# Editing a minibinder against an archaeal ZPR1-type zinc finger protein

The target is a zinc finger ZPR1-type domain-containing protein from Archaea.

Target sequence: MDSIKNQKCPFCLKNSATLSEDEKNIKEVGKVFILKLKCDACGINTQEVEIEGNKKPKVEFKVKNQNDLKKQIIKSSSAIIKIPELKISIKPTENSVGDITTVQEFIDNLIKYIQETNEISSNEYKKSEKLLDELDAAKENNGNITLIIEDKEGNSAIV

Starting binder: QNRGFQAFAIRVLAAFARKLRRRLRANAGASSLSDSEIKEEVLEEIKEEYGDKIEELYDVLEDLFEPAYERVVRRQRRRQRQ

The predicted pose of the binder on its target:
């Protein structure tokens, strides 16, 4: 990993930012570049990912068992993630960044997001409760969900 | 805080690094351009591609382009020497 510390942070303007680039070889994907910008003073931590090799604009992965939860999701800031069984489509926004998570981490984060939304809007409670149950089932009892990643630049994968 | 600014900044820096890697690789062994000249051409491509979107952020991002450039060059030299 190459990094340069003490750079001017574009968000808080203190000389506390670290710009780093990592290069990883991930089995079945090839070389992946990860560019990070982190500032310890203001807490900003953002990144982007690029897959150098096999550029697949659409990836489909079925979560069938506990071992599948350990698989890695590589997604760029341009990726759309869909779970058709749950009628979920997560489209990129201006705030989207690249990330590498496990399938379990992705599901955990989605559960947290839905739970936080329920605390704000009670009108969707029944719909959200069923959704949370199905996400919990996918983590606990080999639920039947499919992760689809659409990324027209081909910088996303599940391995 | 401006979340669009955060995501936009790293996206621009990633595009800059990507374009540099491509150009430095293509330029190896046959080039009339220095690494610094390639850097400037890539910066012009970034300005053209992102245009008005980068205008507000340019002064802030300008301080980060040189460190990003230095990292790409250092990594490329390491690969050529192995």
């Amino acid at each position: 990993m190459d990094s340069i510390k003490n750079q001017k942070c574009p968000f808080c303007l203190k000389n506390s930012a670290t710009l780093s680039e990592d290069e990883k070889n991930i089995k079945e994907v090839g070389k992946v570049f990860i560019l990070k910008l982190k500032c310890d003073a203001c807490g900003i931590n953002t990144q982007e990912v690029e897959i150098e090799g096999n550029k697949k604009p659409k990836v489909e992965f079925k979560v069938k068992n506990q071992n599948d939860l350990k698989k890695q999701i590589i997604k760029s800031s341009s990726a759309i993630i869909k779970i058709p069984e749950l009628k979920i489509s997560i489209k990129p926004t201006e705030n989207s960044v690249g990330d590498i998570t496990t399938v379990q981490e992705f599901i955990d984060n989605l559960i947290k997001y839905i739970q936080e939304t329920n605390e704000i809007s009670s009108n969707e409670y029944k719909k959200s409760e069923k959704l949370l149950d199905e996400l919990d089932a996918a983590k606990e009892n080999n639920g039947n969900i499919t992760l689809i990643i659409e990324d027209k630049e081909g910088n996303s994968a599940i391995v | 805080q401006n979340r669009g600014f955060q995501a936009f900044a790293i996206r621009v820096l990633a595009a800059f690094a990507r374009k540099l890697r491509r150009r430095l690789r293509a330029n190896a062994g046959a080039s009339s351009l220095s690494d610094s000249e390639i850097k400037e051409e890539v910066l012009e491509e970034i300005k053209e591609e992102y245009g008005d979107k980068i205008e507000e952020l340019y002064d802030v991002l300008e301080d980060l382009f040189e460190p990003a450039y230095e990292r790409v060059v250092r990594r490329q030299r390491r690969r050529q020497r192995q």

All structures and outcomes here are computed predictions, and none has been tested experimentally.

## 1. Arg21 to Leu and Arg74 to His

Changing the binder's Arg21 to Leu and Arg74 to His is predicted to reduce affinity relative to the parent, the best design so far. Arg21, in helix 1, forms salt bridges with target Glu21 and Glu50 and rests against Phe33, while Arg74 only grazes the target. The candidate has no reliable modelled pose. Losing the salt bridges is the likelier cause, though the edits are not separated. The parent stays.

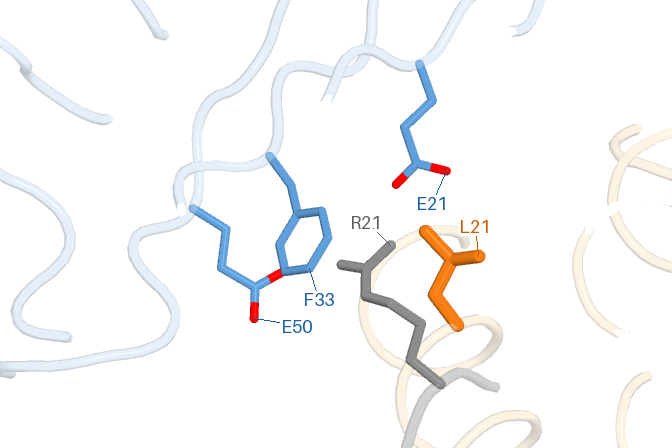
Arg21 to Leu, overlaid on the parent's pose near target Glu21, Phe33 and Glu50, with the old side chain gray, the new one orange and target residues blue. The close-ups each come from a single predicted structure, whose polar contacts are dashed; the description keeps to bonds found in a majority of the models.

## 2. Asp63 to Ser

Once Asp63 is changed to Ser, the binder is expected to bind about as before. Serine still touches target Lys8 from helix 3 but cannot keep aspartate's salt bridge to it. Elsewhere, binder Arg79 pairs with target Glu23, and binder Arg22 nears the like-charged target Lys55. The bridge to Lys8 seems dispensable, and the parent is unchanged.

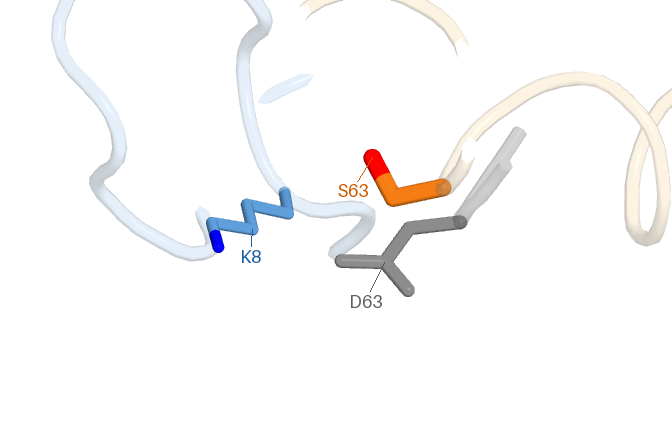
Asp63 to Ser beside target Lys8.

## 3. Gly4 to Lys

With Gly4 changed to Lys, predicted binding is maintained. This helix 1 position gives up a backbone hydrogen bond to target Asn95 and instead leans on target Glu94, without forming a salt bridge. The loss and gain may cancel. The edit is not kept.

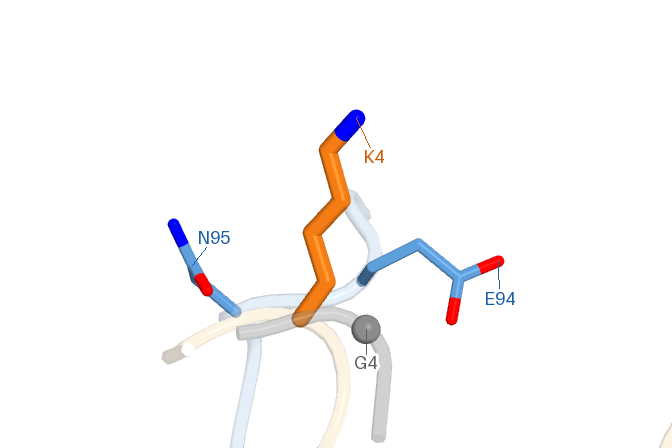
Gly4 to Lys near target Glu94 and Asn95.

## 4. Leu13 to His and Ala14 to Met

Together, Leu13 to His and Ala14 to Met severely compromise predicted affinity. In the parent's helix 1, Leu13 lies at the edge of target Leu19 and Leu35, and Ala14 sits against target Glu48. The candidate cannot be placed with confidence. Histidine may be too polar for those leucines, or methionine too large for alanine's space. Both edits are dropped.

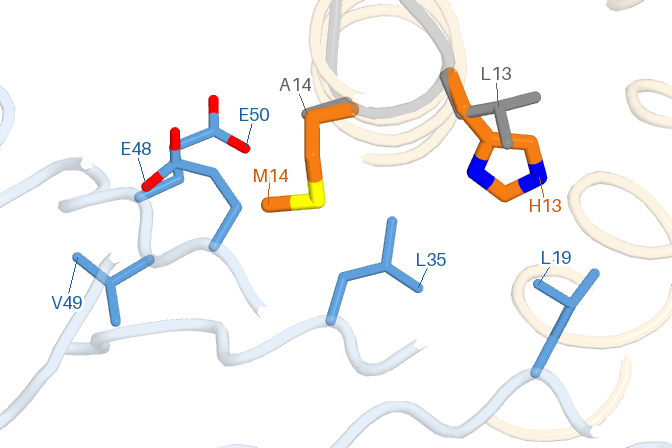
Leu13 to His and Ala14 to Met near target Leu19, Leu35, Glu48, Val49 and Glu50.

## 5. Arg3 to Asn

Arg3 to Asn is predicted to preserve affinity. Either side chain only brushes target Glu94 and Asn95, so the charge at this end of helix 1 probably contributes little. A new contact between binder Ala9 and target Phe11 brings no evident benefit. The parent keeps Arg3.

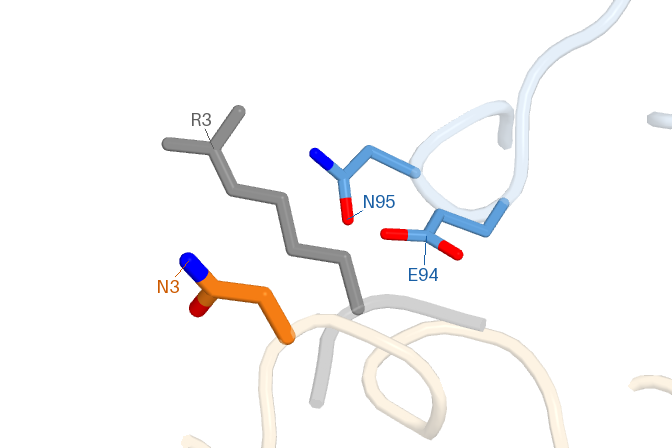
Arg3 to Asn near target Glu94 and Asn95.

## 6. Leu64 to Arg

After Leu64 is changed to Arg, the binder is expected to bind more loosely. Leucine nestles against target Gln7, Pro10 and Leu37 from helix 3, whereas the arginine candidate yields no dependable pose. This largely nonpolar patch probably cannot compensate for stripping water from a charged group. Leu64 stays.

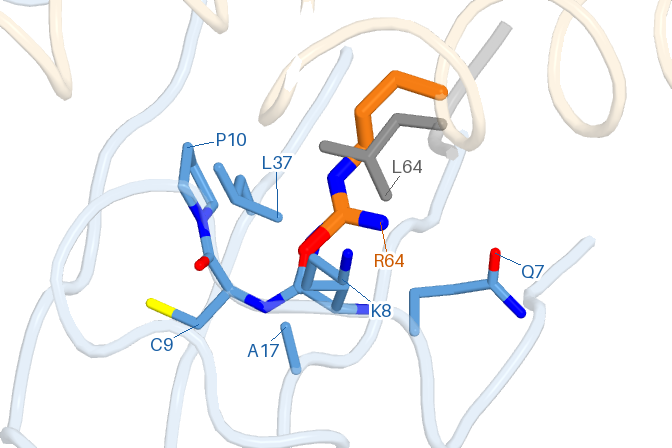
Leu64 to Arg near target Gln7, Lys8, Cys9, Pro10, Ala17 and Leu37.

## 7. Pro67 to Ala

With Pro67 changed to Ala, predicted binding is greatly enhanced. Both residues lie against target Ile4 and Gln7, so the local contacts do not explain the gain. Proline lacks the backbone NH needed for helical hydrogen bonding, and alanine may let helix 3 settle more regularly.

Other contacts shift too. Binder Arg11 trades its hydrogen bond with target Ser77 for packing there and bonds to the target's Glu94 backbone. Binder Arg79 pairs with target Glu23, while binder Asp63 loses its bridge to target Lys8. This candidate becomes the parent.

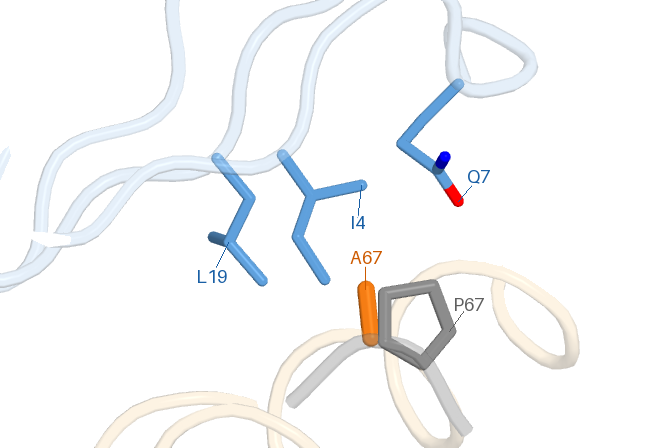
Pro67 to Ala near target Ile4, Gln7 and Leu19.

## 8. Asp63 to Phe and Ala67 to Tyr

The combination of Asp63 to Phe and Ala67 to Tyr compromises predicted affinity. Phe63 hardly reaches the target. Tyr67 hydrogen-bonds to the backbone of target Asp2 and Ser3 and lies against Ser3, Ile4 and Leu19, but leaves Gln7. Binder Arg71 loses target Ile4, although binder Ile10 and Arg75 pick up target Leu37 and Glu21, respectively.

Added contacts need not mean a better fit: the tyrosine ring may crowd its neighbours, though Phe63 could share responsibility. Neither edit is kept.

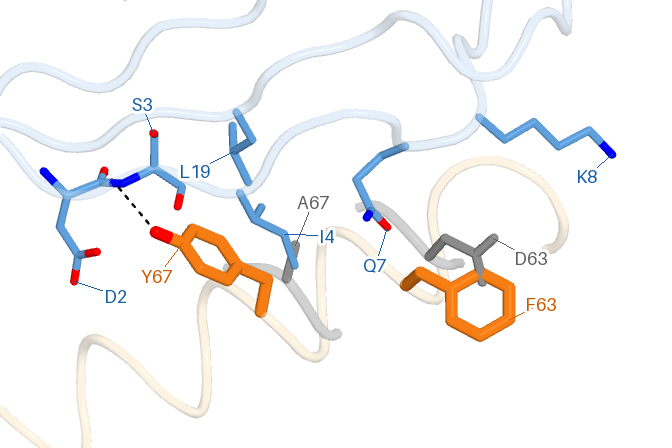
Asp63 to Phe and Ala67 to Tyr near target Asp2, Ser3, Ile4, Gln7, Lys8 and Leu19.

## 9. Arg78 to Tyr

Arg78 to Tyr is predicted to leave affinity about the same. Arginine, near the end of helix 3, forms a salt bridge with target Asp2, while tyrosine finds no lasting partner. Solvent-exposed ion pairs often contribute little, which may be the case here. The parent stands.

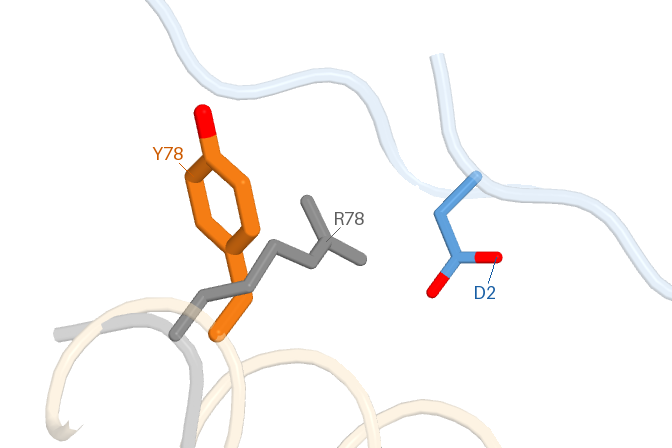
Arg78 to Tyr near target Asp2.

## 10. Gln1 to Asn and Gly4 to Ala

Once Gln1 is changed to Asn and Gly4 to Ala, the binder is expected to bind more tightly. The terminal residue loses its hydrogen bond to the backbone of target Cys42 and drifts toward target Glu94 and Asn95. Ala4 adds contact with Glu94 and, unlike the earlier lysine, keeps the backbone bond to Asn95.

Alanine also favors a helix more than glycine does, but neither edit can be credited alone. Both pass into the new parent.

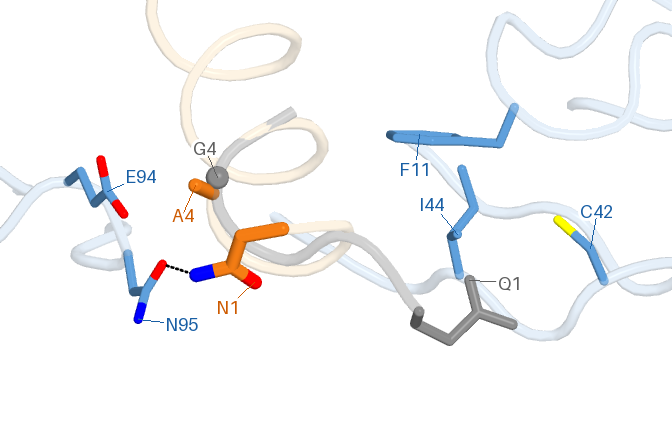
Gln1 to Asn and Gly4 to Ala near target Phe11, Cys42, Ile44, Glu94 and Asn95.

## 11. Arg71 to Met

With Arg71 changed to Met, predicted binding is enhanced. From helix 3, arginine hydrogen-bonds to the backbone of target Asp2 and Glu21 and touches Ile4 and Ser20. Methionine gives up those bonds but lies along target Asp2, Ser3, Ile4, Leu19 and Ser20, and binder Arg75 gains packing with target Glu23.

A flexible, nonpolar side chain probably suits Ile4 and Leu19 better than a partly buried charge. Met71 is carried forward.

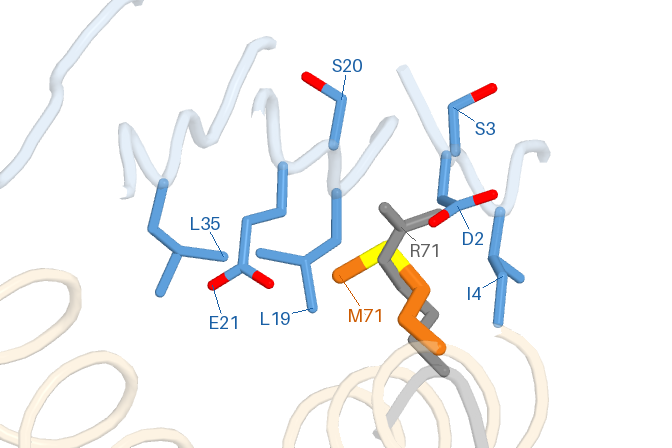
Arg71 to Met near target Asp2, Ser3, Ile4, Leu19, Ser20, Glu21 and Leu35.

## 12. Arg11 to Tyr and Ala17 to Glu

Arg11 to Tyr with Ala17 to Glu spares predicted affinity. In helix 1, Arg11 touches target Ser77 and bonds to the backbone of target Glu94 and Ser96, whereas tyrosine only skims the surface. Glu17 reaches target Leu35 but brings its negative charge close to target Glu21.

Meanwhile, binder Gln6 meets target Thr46, and binder Arg21 pairs with target Glu52. These gains may offset the costs. The parent is retained.

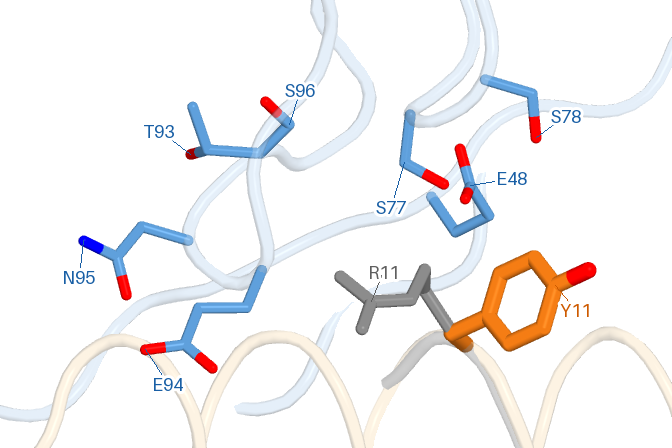
Arg11 to Tyr near target Glu48, Ser77, Ser78, Thr93, Glu94, Asn95 and Ser96.

## 13. Asp63 to Leu

Asp63 to Leu is predicted to preserve affinity. In this parent, aspartate makes only glancing contact with target Gln7 and Lys8, and leucine does the same, apparently finding little surface to bury. Binder Arg75 loses its packing with target Glu23 at no clear cost. The edit is set aside.

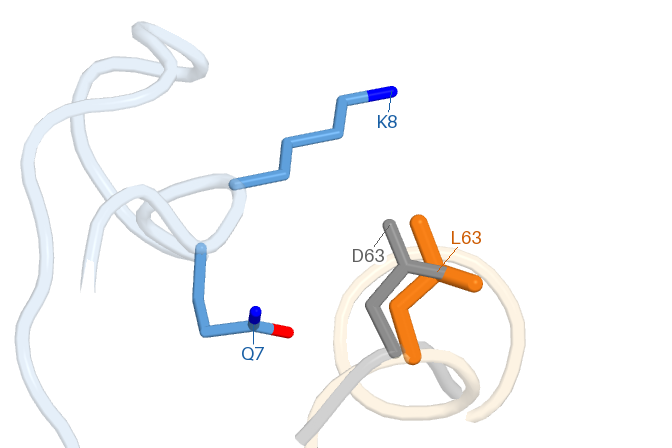
Asp63 to Leu near target Gln7 and Lys8.

## 14. Ala4 to Gln and Arg25 to Lys

After Ala4 is changed to Gln and Arg25 to Lys, the binder is expected to bind much as before. Gln4 keeps alanine's contacts with target Glu94 and Asn95, and binder Gln6 gains target Thr46. Lys25, in helix 1, falls out of steady contact, removing both a salt bridge with target Glu52 and a likely repulsion from target Lys31. Those effects may balance. Neither edit is adopted.

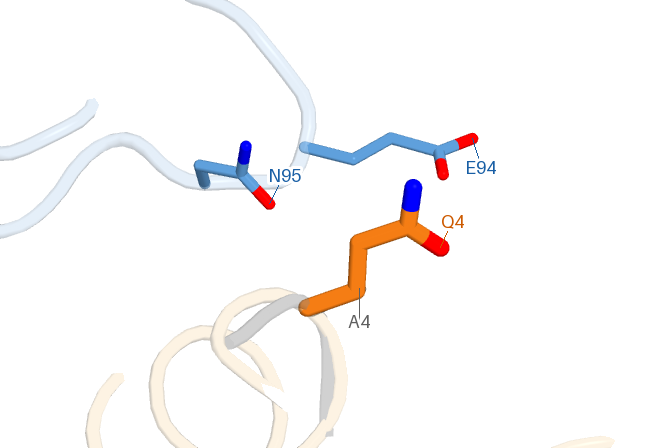
Ala4 to Gln near target Glu94 and Asn95.

## 15. Asp63 to Glu

With Asp63 changed to Glu, predicted binding is maintained. The longer side chain settles against target Gln7 and Lys8 and hydrogen-bonds to the Lys8 backbone. As with serine and leucine, the outcome hardly moves, suggesting a tolerant position at the rim of the interface. Asp63 remains.

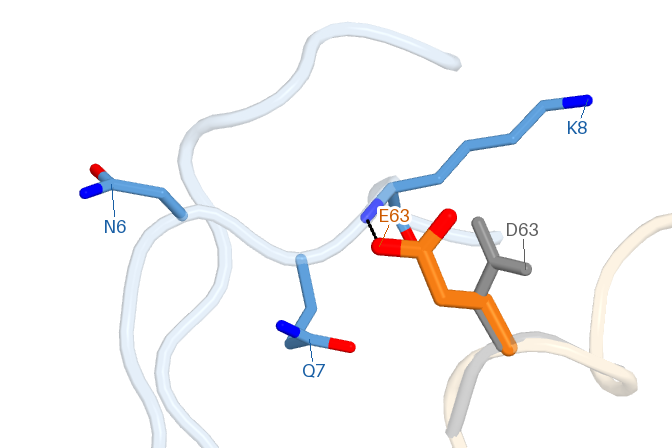
Asp63 to Glu near target Asn6, Gln7 and Lys8.

## What this target wants from a binder

The best design is the candidate from trial 11, carrying Gln1 to Asn, Gly4 to Ala, Pro67 to Ala and Arg71 to Met. It is predicted to bind far better than the starting binder, with a confidently modelled interface.

Final binder: NNRAFQAFAIRVLAAFARKLRRRLRANAGASSLSDSEIKEEVLEEIKEEYGDKIEELYDVLEDLFEAAYEMVVRRQRRRQRQ

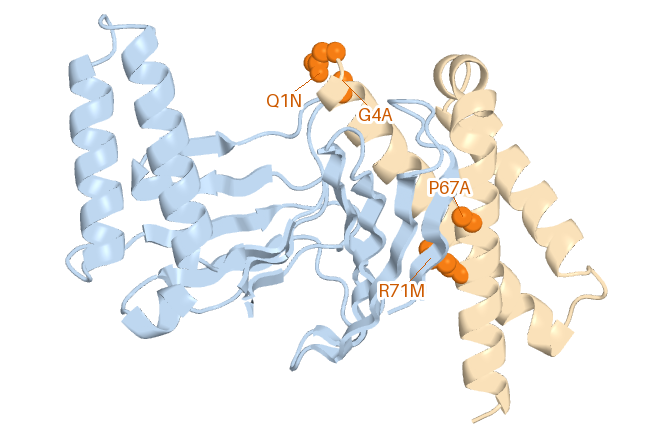
The final complex, with the target pale blue, the binder pale orange and side chains that differ from the start shown as orange spheres.

Along binder helix 3, the predictions favor nonpolar side chains: Leu64 against target Pro10 and Leu37, a small, helix-friendly Ala67 against target Ile4 and Gln7, and Met71 against target Ile4 and Leu19. Binder Arg75, never edited, pairs with target Asp2, Glu21 and Glu23.

Along helix 1, they favor keeping Arg21 beside target Glu21 and Glu50, keeping Leu13 and the small Ala14, and using Asn1 with Ala4, though each was changed only as part of a pair. Binder Phe5, Gln6 and Ile10 also carry the modelled interface, covering target Phe11, Ile44 and Leu35, but remain untested.

The predictions argue against proline at binder position 67, arginine at 64 or 71, and the pairs Leu21 with His74, His13 with Met14, and Phe63 with Tyr67. Single edits at binder positions 3, 63 and 78 change little, so the models favor a regular helix and well-fitted nonpolar contacts over extra polar bonds at the rim.